Mutations at the interface of a minibinder and YchF

The starting design was a 69-residue, three-helix minibinder lying against a mostly helical face of the bacterial ribosome-binding ATPase YchF. Every structure and binding outcome here came from computation, and none from experiment.

Target sequence: MKVGIVGLPQVGKTTIFTLLTRGRVDTSSWGGGRDAHIGIAEVPDPRLDRLAEIVKPRKTTYATVEYVDLPGLSRGEGKAALEGRSKEMAAYLASLKNVEALLHVVRAFEDPSLPHVEGSVDPARDIGVFELELIFSDLAVIEKRLERLEKDLKKGRSQELEMENEILLRFKAALESEHPLRELELTPEEEKRIRGFTFLSAKPIQLVINVGDQDAAKIDRVVEAFGLQKQAAMPNVGITAVCGKIESEIASLPPEDARLFMEDFGLPDNAVDRIIQHSYDLLGVFSYYTAGEPEARAWTIPKGTTAVKAAGVIHTDIEKGFIKAEVVAYDDMVGLGSFPAAKAKGVLRLEGKEYRVQEGDVILFRFNV

Starting binder sequence: MNIDLNASGFRQLFQNGDKDEVIDALDELQEAIDEFFDDDDDDDGDDDDILKRYYKYMLKKFRRRLLQR

Predicted complex (target, then binder):
């Protein structure tokens, strides 16, 4: 599951990327001329921590989010610059299509040594400017497809093509009114029909407001403090705040000193962890657990996943040979300490293939080899 | 013309000139886009065609905003 990190120059994007990944960057998969960096963040998981305290496994494995730090576009002049920028812009837009969600780092700090590219610091403006790029990119895709559909519909009637045409005209109208597609309520059928287009303005977006030192106390009320109520009310938009400068300084301290420093300045003690957890939630996924002596592990599944499909996340053989899922709710597992104890108390459930896995379920799959 | 060819760059162009200067710059950019993305469909269905349409929507947006000044 990939989250693309975006933002204007000099907003603290690299600082935020480093904080999220704790400097753990995998560059080996990025050969030849690509300037994108991928980093892996472990998802903070108090349920898994508690399960590990009880089960005492030899290994604990957390769920992860991949963050992609995309490079900015180059500047240039004249006709030659347009040619070079068209290639760079096409590559940039293609990179955005390959991520499931966006994390937009938005500057809300003043620094005279770092001029803002827009000439002033204005988070709501900068959010809207980026959204405009996504909207007009989607409009371009839709316009091209509608022109093709017009030709195809003249050749012969098709219910499939007519339905696609109707959907795209609705999307065009919304985008021309500067409403991103993520604001639209789509039926499951509509979502399926448009999946192949990979519309950028349909992607969930997390706004990370990078505040200055003097605004650290505003982190818990960033929406009110920076006038972001409109953005906060939008569906599939998350807003979090962080002081990237302070968090970077704290990251270099021993844990006890970092905790005391954060308490003295009234800072939230898990701002970076909250950003990662919000990314995970925004991706429309959650965790179920396997917990045994060799390993306690969080497994990532989409909301609505059935038990047989959840088994396939572990291994295809478990999916193919699926017999049943032995399920204990997290609270029961913590309270009773083992599957045998849960069984004795009558809270271990036996579930079939079509059981929809619930967040926090601790599962033991039974399967044939 | 020395602007970023994205929404931020178009916005900066719009904000930094008087009306006549912005009209001239938008017209110059439109001509450059038309010349660079030749209608001989050398990239039909390609990213270049999509990018040409993206720029045309961006220019249209800022011409409309200029009429509202």
């Amino acid at each position: 599951m990939k989250v693309g990190i975006v933002g204007l120059p000099q907003v603290g994007k690299t600082t935020i990327f480093t904080l999220l990944t704790r400097g753990r960057v995998d560059t080996s998969s990025w050969g030849g001329g690509r300037d994108a960096h991928i980093g892996i963040a472990e998802v903070p998981d108090p349920r898994l921590d508690r399960l590990a305290e009880i089960v005492k496994p030899r290994k604990t494995t957390y769920a992860t989010v991949e963050y992609v730090d995309l490079p900015g576009l180059s500047r240039g002049e004249g006709k030659a610059a347009l040619e070079g920028r068209s290639k760079e812009m096409a590559a940039y837009l293609a990179s955005l299509k390959n991520v499931e969600a966006l994390l937009h780092v938005v500057r809300a700090f003043e620094d005279p040594s770092l001029p803002h590219v827009e000439g002033s610091v204005d988070p709501a403006r900068d959010i809207g400017v980026f959204e405009l790029e996504l909207i007009f990119s989607d409009l371009a895709v839709i316009e091209k497809r509608l022109e093709r559909l017009e030709k195809d519909l003249k050749k012969g009637r098709s219910q499939e093509l007519e339905m696609e045409n109707e959907i795209l005209l609705r999307f065009k109208a919304a985008l021309e009114s500067e409403h991103p597609l993520r604001e639209l309520e789509l039926t499951p059928e509509e979502e399926k029909r448009i999946r192949g287009f990979t519309f950028l303005s349909a992607k969930p977006i997390q706004l990370v407001i990078n505040v200055g030192d003097q605004d650290a106390a505003k982190i818990d009320r960033v929406v009110e403090a920076f006038g972001l109520q409109k953005q906060a009310a939008m569906p599939n938009v998350g807003i979090t705040a962080v002081c990237g400068k302070i968090e970077s300084e704290i990251a270099s301290l021993p844990p006890e000193d970092a905790r005391l420093f954060m308490e003295d300045f009234g800072l939230p003690d898990n701002a970076v962890d909250r950003i990662i957890q919000h990314s995970y939630d925004l991706l429309g996924v959650f965790s179920y657990y396997t917990a045994g002596e060799p390993e306690a592990r969080a497994w990532t599944i989409p909301k609505g996943t059935t038990a047989v499909k959840a088994a396939g996340v572990i291994h295809t053989d478990i999916e193919k040979g699926f017999i049943k899922a032995e399920v204990v709710a997290y609270d029961d597992m913590v309270g009773l300490g083992s599957f045998p104890a849960a069984k004795a108390k009558g809270v271990l459930r036996l579930e079939g293939k079509e059981y929809r896995v619930q967040e926090g379920d601790v599962i033991l799959f039974r399967f044939n080899v | 013309m020395n602007i970023d060819l994205n929404a931020s760059g178009f916005r900066q162009l719009f904000q930094n000139g008087d009306k006549d200067e912005v009209i001239d710059a938008l017209d110059e950019l439109q001509e450059a886009i038309d010349e660079f993305f030749d209608d001989d469909d050398d990239d039909d269905g390609d990213d270049d065609d999509i990018l040409k349409r993206y720029y045309k929507y961006m220019l249209k947006k800022f011409r409309r905003r200029l009429l509202q000044r």

The binder's third helix laid Ile50, Arg53, Tyr54, Tyr57 and Met58 along the target helix spanning Leu132 to Glu147. Binder Leu5 and Phe36 met a second target helix around Leu82, while the binder's first helix reached target Glu118 and Val129. Each variant was built on the current lead, initially this design, and its mutations were kept only if it did better.

Owing to the mutation of alanine 7 to proline, the modelled complex weakened. In the binder's first helix, Ala7 had rested against target Val129 and Glu133. Proline restricts the backbone and lacks an amide hydrogen, but the variant could not be placed reliably, so the cause remained unclear.

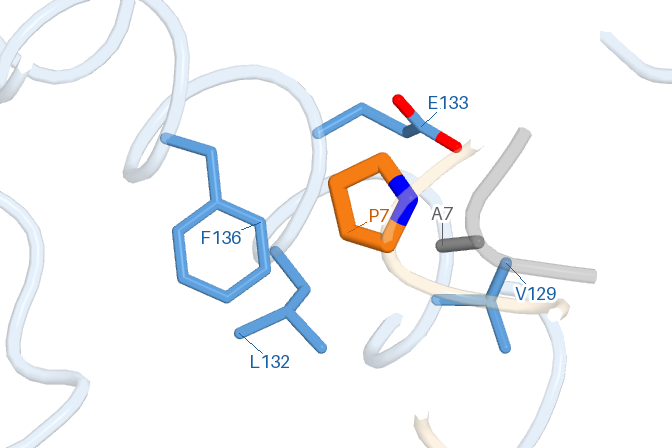
Alanine 7 to proline near target Val129 and Glu133, with the old side chain gray, the new one orange and target residues blue. In every panel, a dashed line is a polar contact in that particular model; a bond that most other predictions lack is treated as absent in the text.

The predicted outcome of leucine 5 to phenylalanine with aspartate 44 to asparagine was a large loss of binding. Both sat in binder loops, Leu5 against target Leu82 and Arg85, and Asp44 without a steady partner. No dependable pose emerged. Perhaps the site needed leucine's particular shape, though the two mutations were not separated.

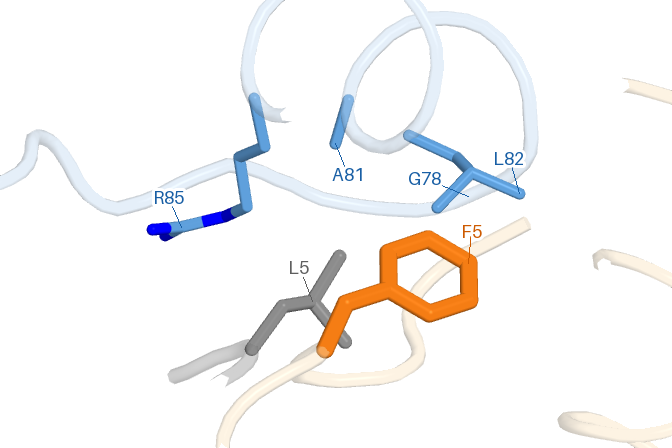
Leucine 5 to phenylalanine, laid onto the earlier pose beside target Leu82 and Arg85.

With phenylalanine 37 to tryptophan, arginine 53 to tyrosine and tyrosine 57 to alanine, the binder's expected engagement was greatly enhanced. The larger loop residue Trp37 kept target Ser86 and added Leu82. In the third helix, Tyr53 traded salt bridges to target Glu143 and Glu147 for packing against both and a hydrogen bond to Glu147, removing a positive charge beside target Lys144. Ala57 retained only target Leu139, giving up Phe136 and Glu143. Better packing and less repulsion plausibly contributed, and all three mutations passed together into the current lead.

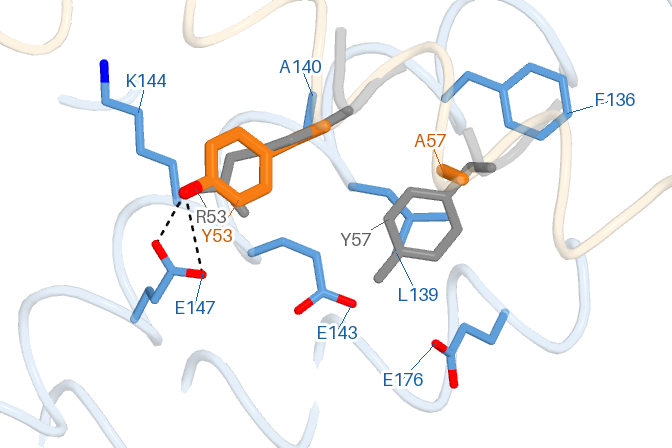
Arginine 53 to tyrosine and tyrosine 57 to alanine, beside target Leu139, Glu143, Lys144 and Glu147.

Owing to leucine 5 to asparagine and aspartate 49 to tyrosine, the predicted complex weakened sharply. A small polar group replaced the hydrophobic one facing target Leu82, and the third helix lost the acid that had paired with target Lys144. Either could have mattered, and the variant's placement was too uncertain to tell.

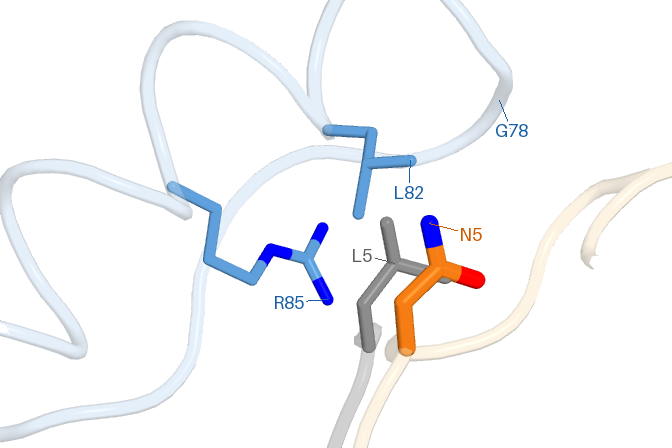
Leucine 5 to asparagine, near target Gly78, Leu82 and Arg85.

The computed outcome of arginine 11 to tyrosine, alanine 32 to methionine and tyrosine 54 to leucine was a loss of binding. Positions 11 and 32, in the first and second helices, kept their partners. Leu54 held target Phe136 and picked up Ser137, but lost Met89 and Glu133, including the hydrogen bond to the latter. That made its shorter reach a reasonable suspect.

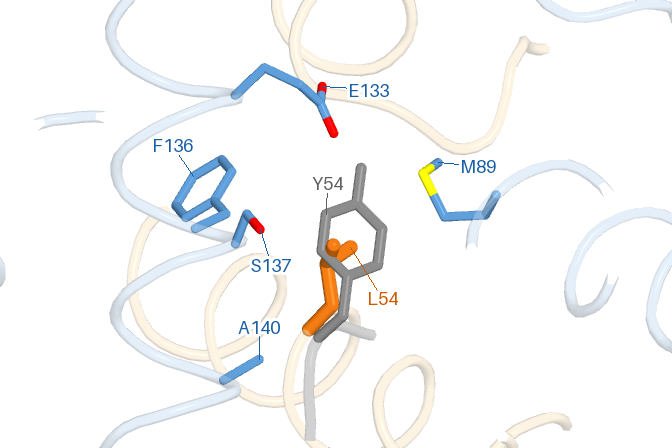
Tyrosine 54 to leucine, among target Met89, Glu133, Phe136 and Ser137.

When the binder took on methionine 1 to tyrosine, leucine 5 to glutamine and tyrosine 54 to phenylalanine, its predicted engagement was severely impaired. Met1 had made a backbone hydrogen bond with target Gly78, and Tyr54 had hydrogen-bonded to target Glu133, which phenylalanine's side chain cannot do. There was no trustworthy pose to inspect, but the same had happened whenever Leu5 was replaced, pointing to that position.

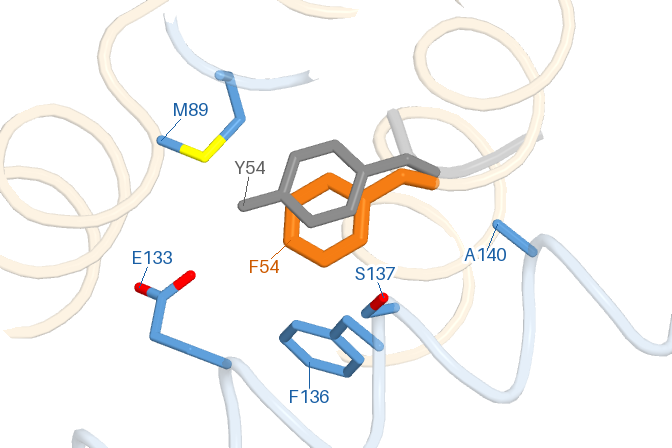
Tyrosine 54 to phenylalanine, near target Met89, Glu133 and Phe136.

After alanine 32 to leucine, the modelled complex stayed about as strong as before. The longer side chain kept target Leu82 and also reached Lys79. The extra contact apparently offered little, and alanine stayed.

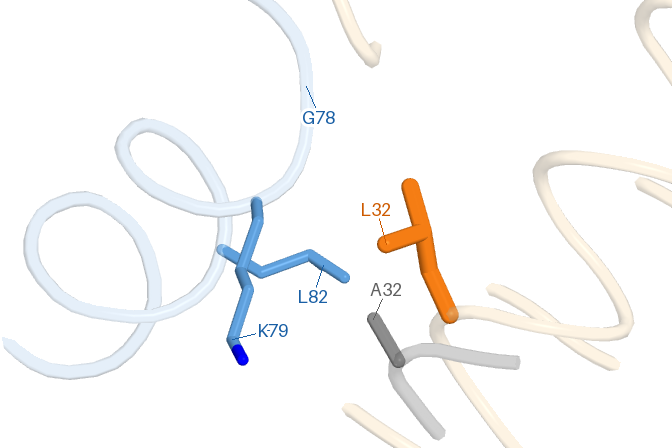
Alanine 32 to leucine, beside target Lys79 and Leu82.

The result of methionine 1 to glutamate with glutamate 28 to lysine was a predicted loss of binding. Glu1 lost the backbone hydrogen bond to target Gly78, while position 28, in the second helix, had no steady partner before or after. Binder Asp49 also lost its salt bridge. A looser amino terminus may have contributed, as may the altered charges.

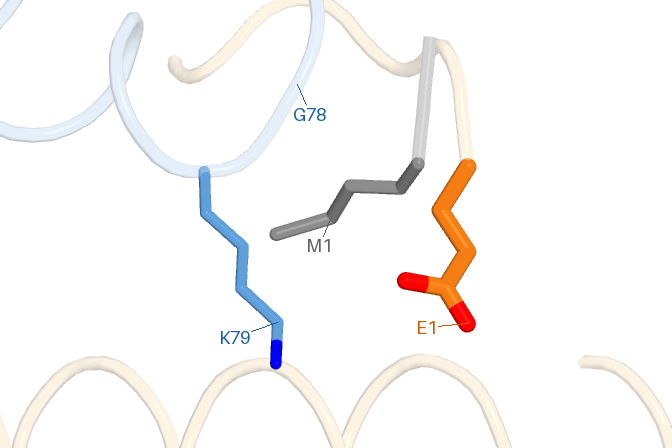
Methionine 1 to glutamate, near target Gly78 and Lys79.

With alanine 57 to isoleucine and lysine 61 to glutamate, expected engagement was preserved. Ile57 added target Phe136 and Ala140 to its contact with Leu139. A turn further on, Glu61 replaced a salt bridge to target Glu178 with a pairing of like charges. The effects may have cancelled, and neither mutation was kept.

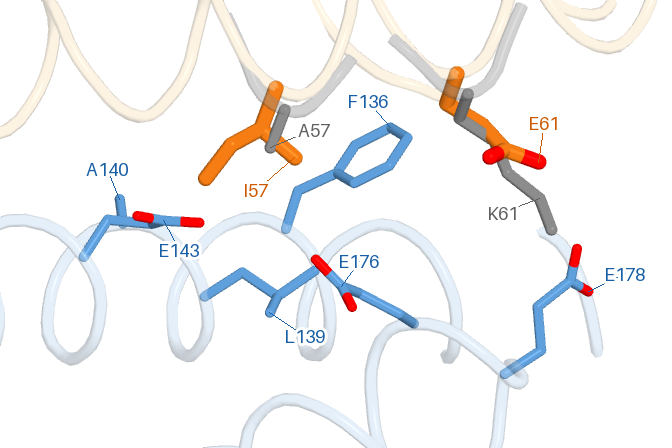
Alanine 57 to isoleucine and lysine 61 to glutamate, with target Phe136, Leu139 and Glu178.

Owing to arginine 11 to isoleucine, tryptophan 37 to phenylalanine and tyrosine 53 to arginine, the computed complex weakened greatly. Ile11 kept target Val129 and exchanged Arg125 for Leu132. Phe37 lost target Leu82 and only grazed Ser86. Arg53 regained a salt bridge to target Glu147 but no longer lay against it or Glu143. This suggested that Trp37, Tyr53 or both mattered, although the mutation at 11 clouded the comparison.

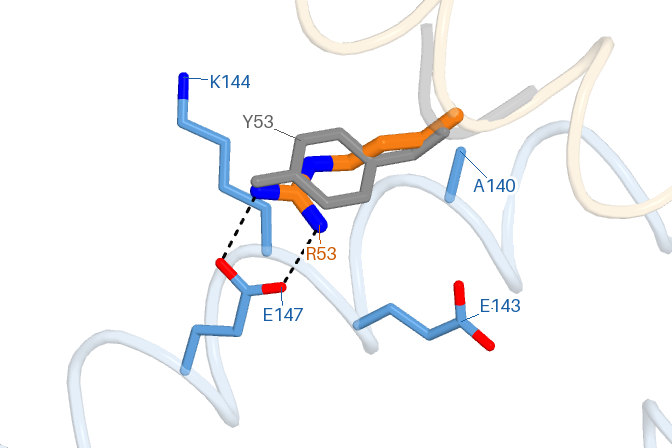
Tyrosine 53 to arginine, beside target Glu143, Lys144 and Glu147.

The outcome of leucine 51 to glutamate was no real change in predicted binding. This third-helix position let go of target Ser86 but kept Ala90, and was perhaps exposed enough to tolerate a charge. The current lead retained leucine.

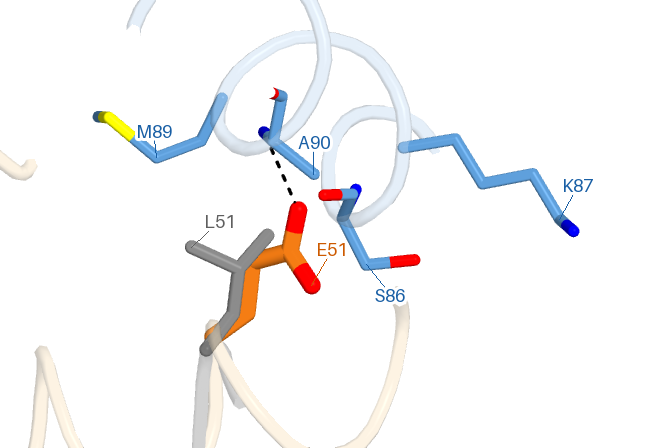
Leucine 51 to glutamate, near target Ser86 and Ala90.

When the binder took on alanine 7 to proline and serine 8 to tyrosine, its modelled engagement was enhanced. Ser8 had only hydrogen-bonded to target Glu118, whereas Tyr8 nestled among target Leu8, Glu118, Asp126 and Val129 and bonded to the Asp126 backbone. Pro7 stayed against target Glu133 and Phe136 but lost Leu132 and the backbone hydrogen bond to Glu133. Nearby, binder Ile3 and Asp4 gained hydrogen bonds to the target backbone. Since proline alone had hurt the starting design, tyrosine seemed the likelier contributor, though the backgrounds differed. Both entered the current lead.

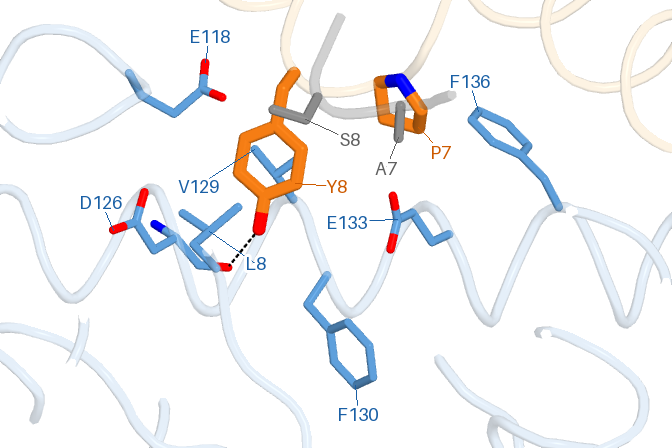
Alanine 7 to proline and serine 8 to tyrosine, with target Leu8, Glu118, Asp126, Val129 and Glu133.

Owing to lysine 61 to histidine, the predicted complex strengthened. His61 still touched target Phe136 and Glu178, but a hydrogen bond replaced the salt bridge to Glu178, and the bond to the target Glu176 backbone disappeared. A compact ring able to donate a hydrogen bond may have suited these aromatic and acidic neighbours better than flexible lysine. The mutation was kept.

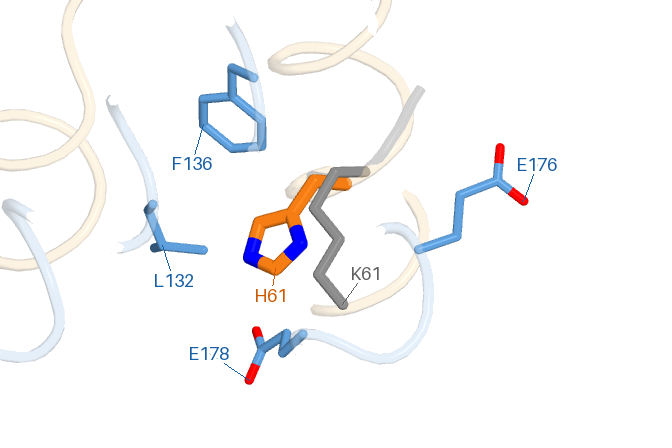
Lysine 61 to histidine, beside target Phe136, Glu176 and Glu178.

Asparagine 2 to lysine, aspartate 24 to glutamate and tyrosine 55 to histidine brought no real change in computed binding. Position 2 still touched target Glu77, and position 24 still lacked a steady partner. His55 kept target Leu82 and added Met89, while binder Ala32 lost target Lys79. None of the three was adopted.

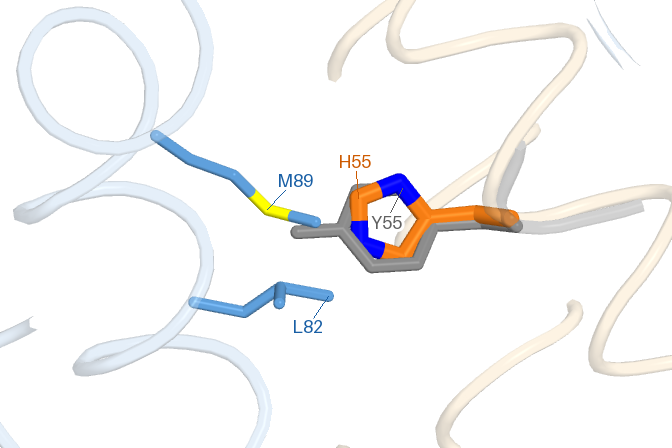
Tyrosine 55 to histidine, near target Leu82 and Met89.

The best design overall carried Pro7, Tyr8, Trp37, Tyr53, Ala57 and His61. Its interface was confidently modelled, and it was predicted to bind far better than the start.

Final binder sequence: MNIDLNPYGFRQLFQNGDKDEVIDALDELQEAIDEFWDDDDDDDGDDDDILKYYYKAMLKHFRRRLLQR

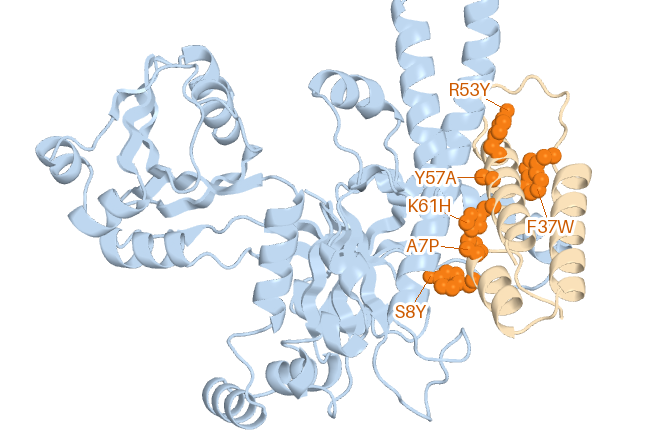
The final complex, with the target pale blue, the binder pale orange and side chains that differ from the start as orange spheres.

The predictions favored a binder that covered both target helices with nonpolar and aromatic side chains. Around target Leu82, that meant leucine at binder position 5 and tryptophan at 37. Along the target stretch from Phe136 to Glu147, it meant tyrosines at binder positions 53 and 54, with alanine sufficient at 57. Rings that could also hydrogen-bond were favored at the edges: tyrosine at 8, alongside Pro7, near target Glu118 and Val129, and histidine at 61 against target Phe136 and Glu178. Only the histidine's gain was isolated.

Binder positions 32 and 51 looked more tolerant, and extra contacts or salt bridges did not guarantee better predicted binding. The models argued against introducing Pro7 alone and, with the caution owed to combined mutations, against replacing Leu5, shrinking Tyr54 to leucine, or giving up Trp37 and Tyr53 together.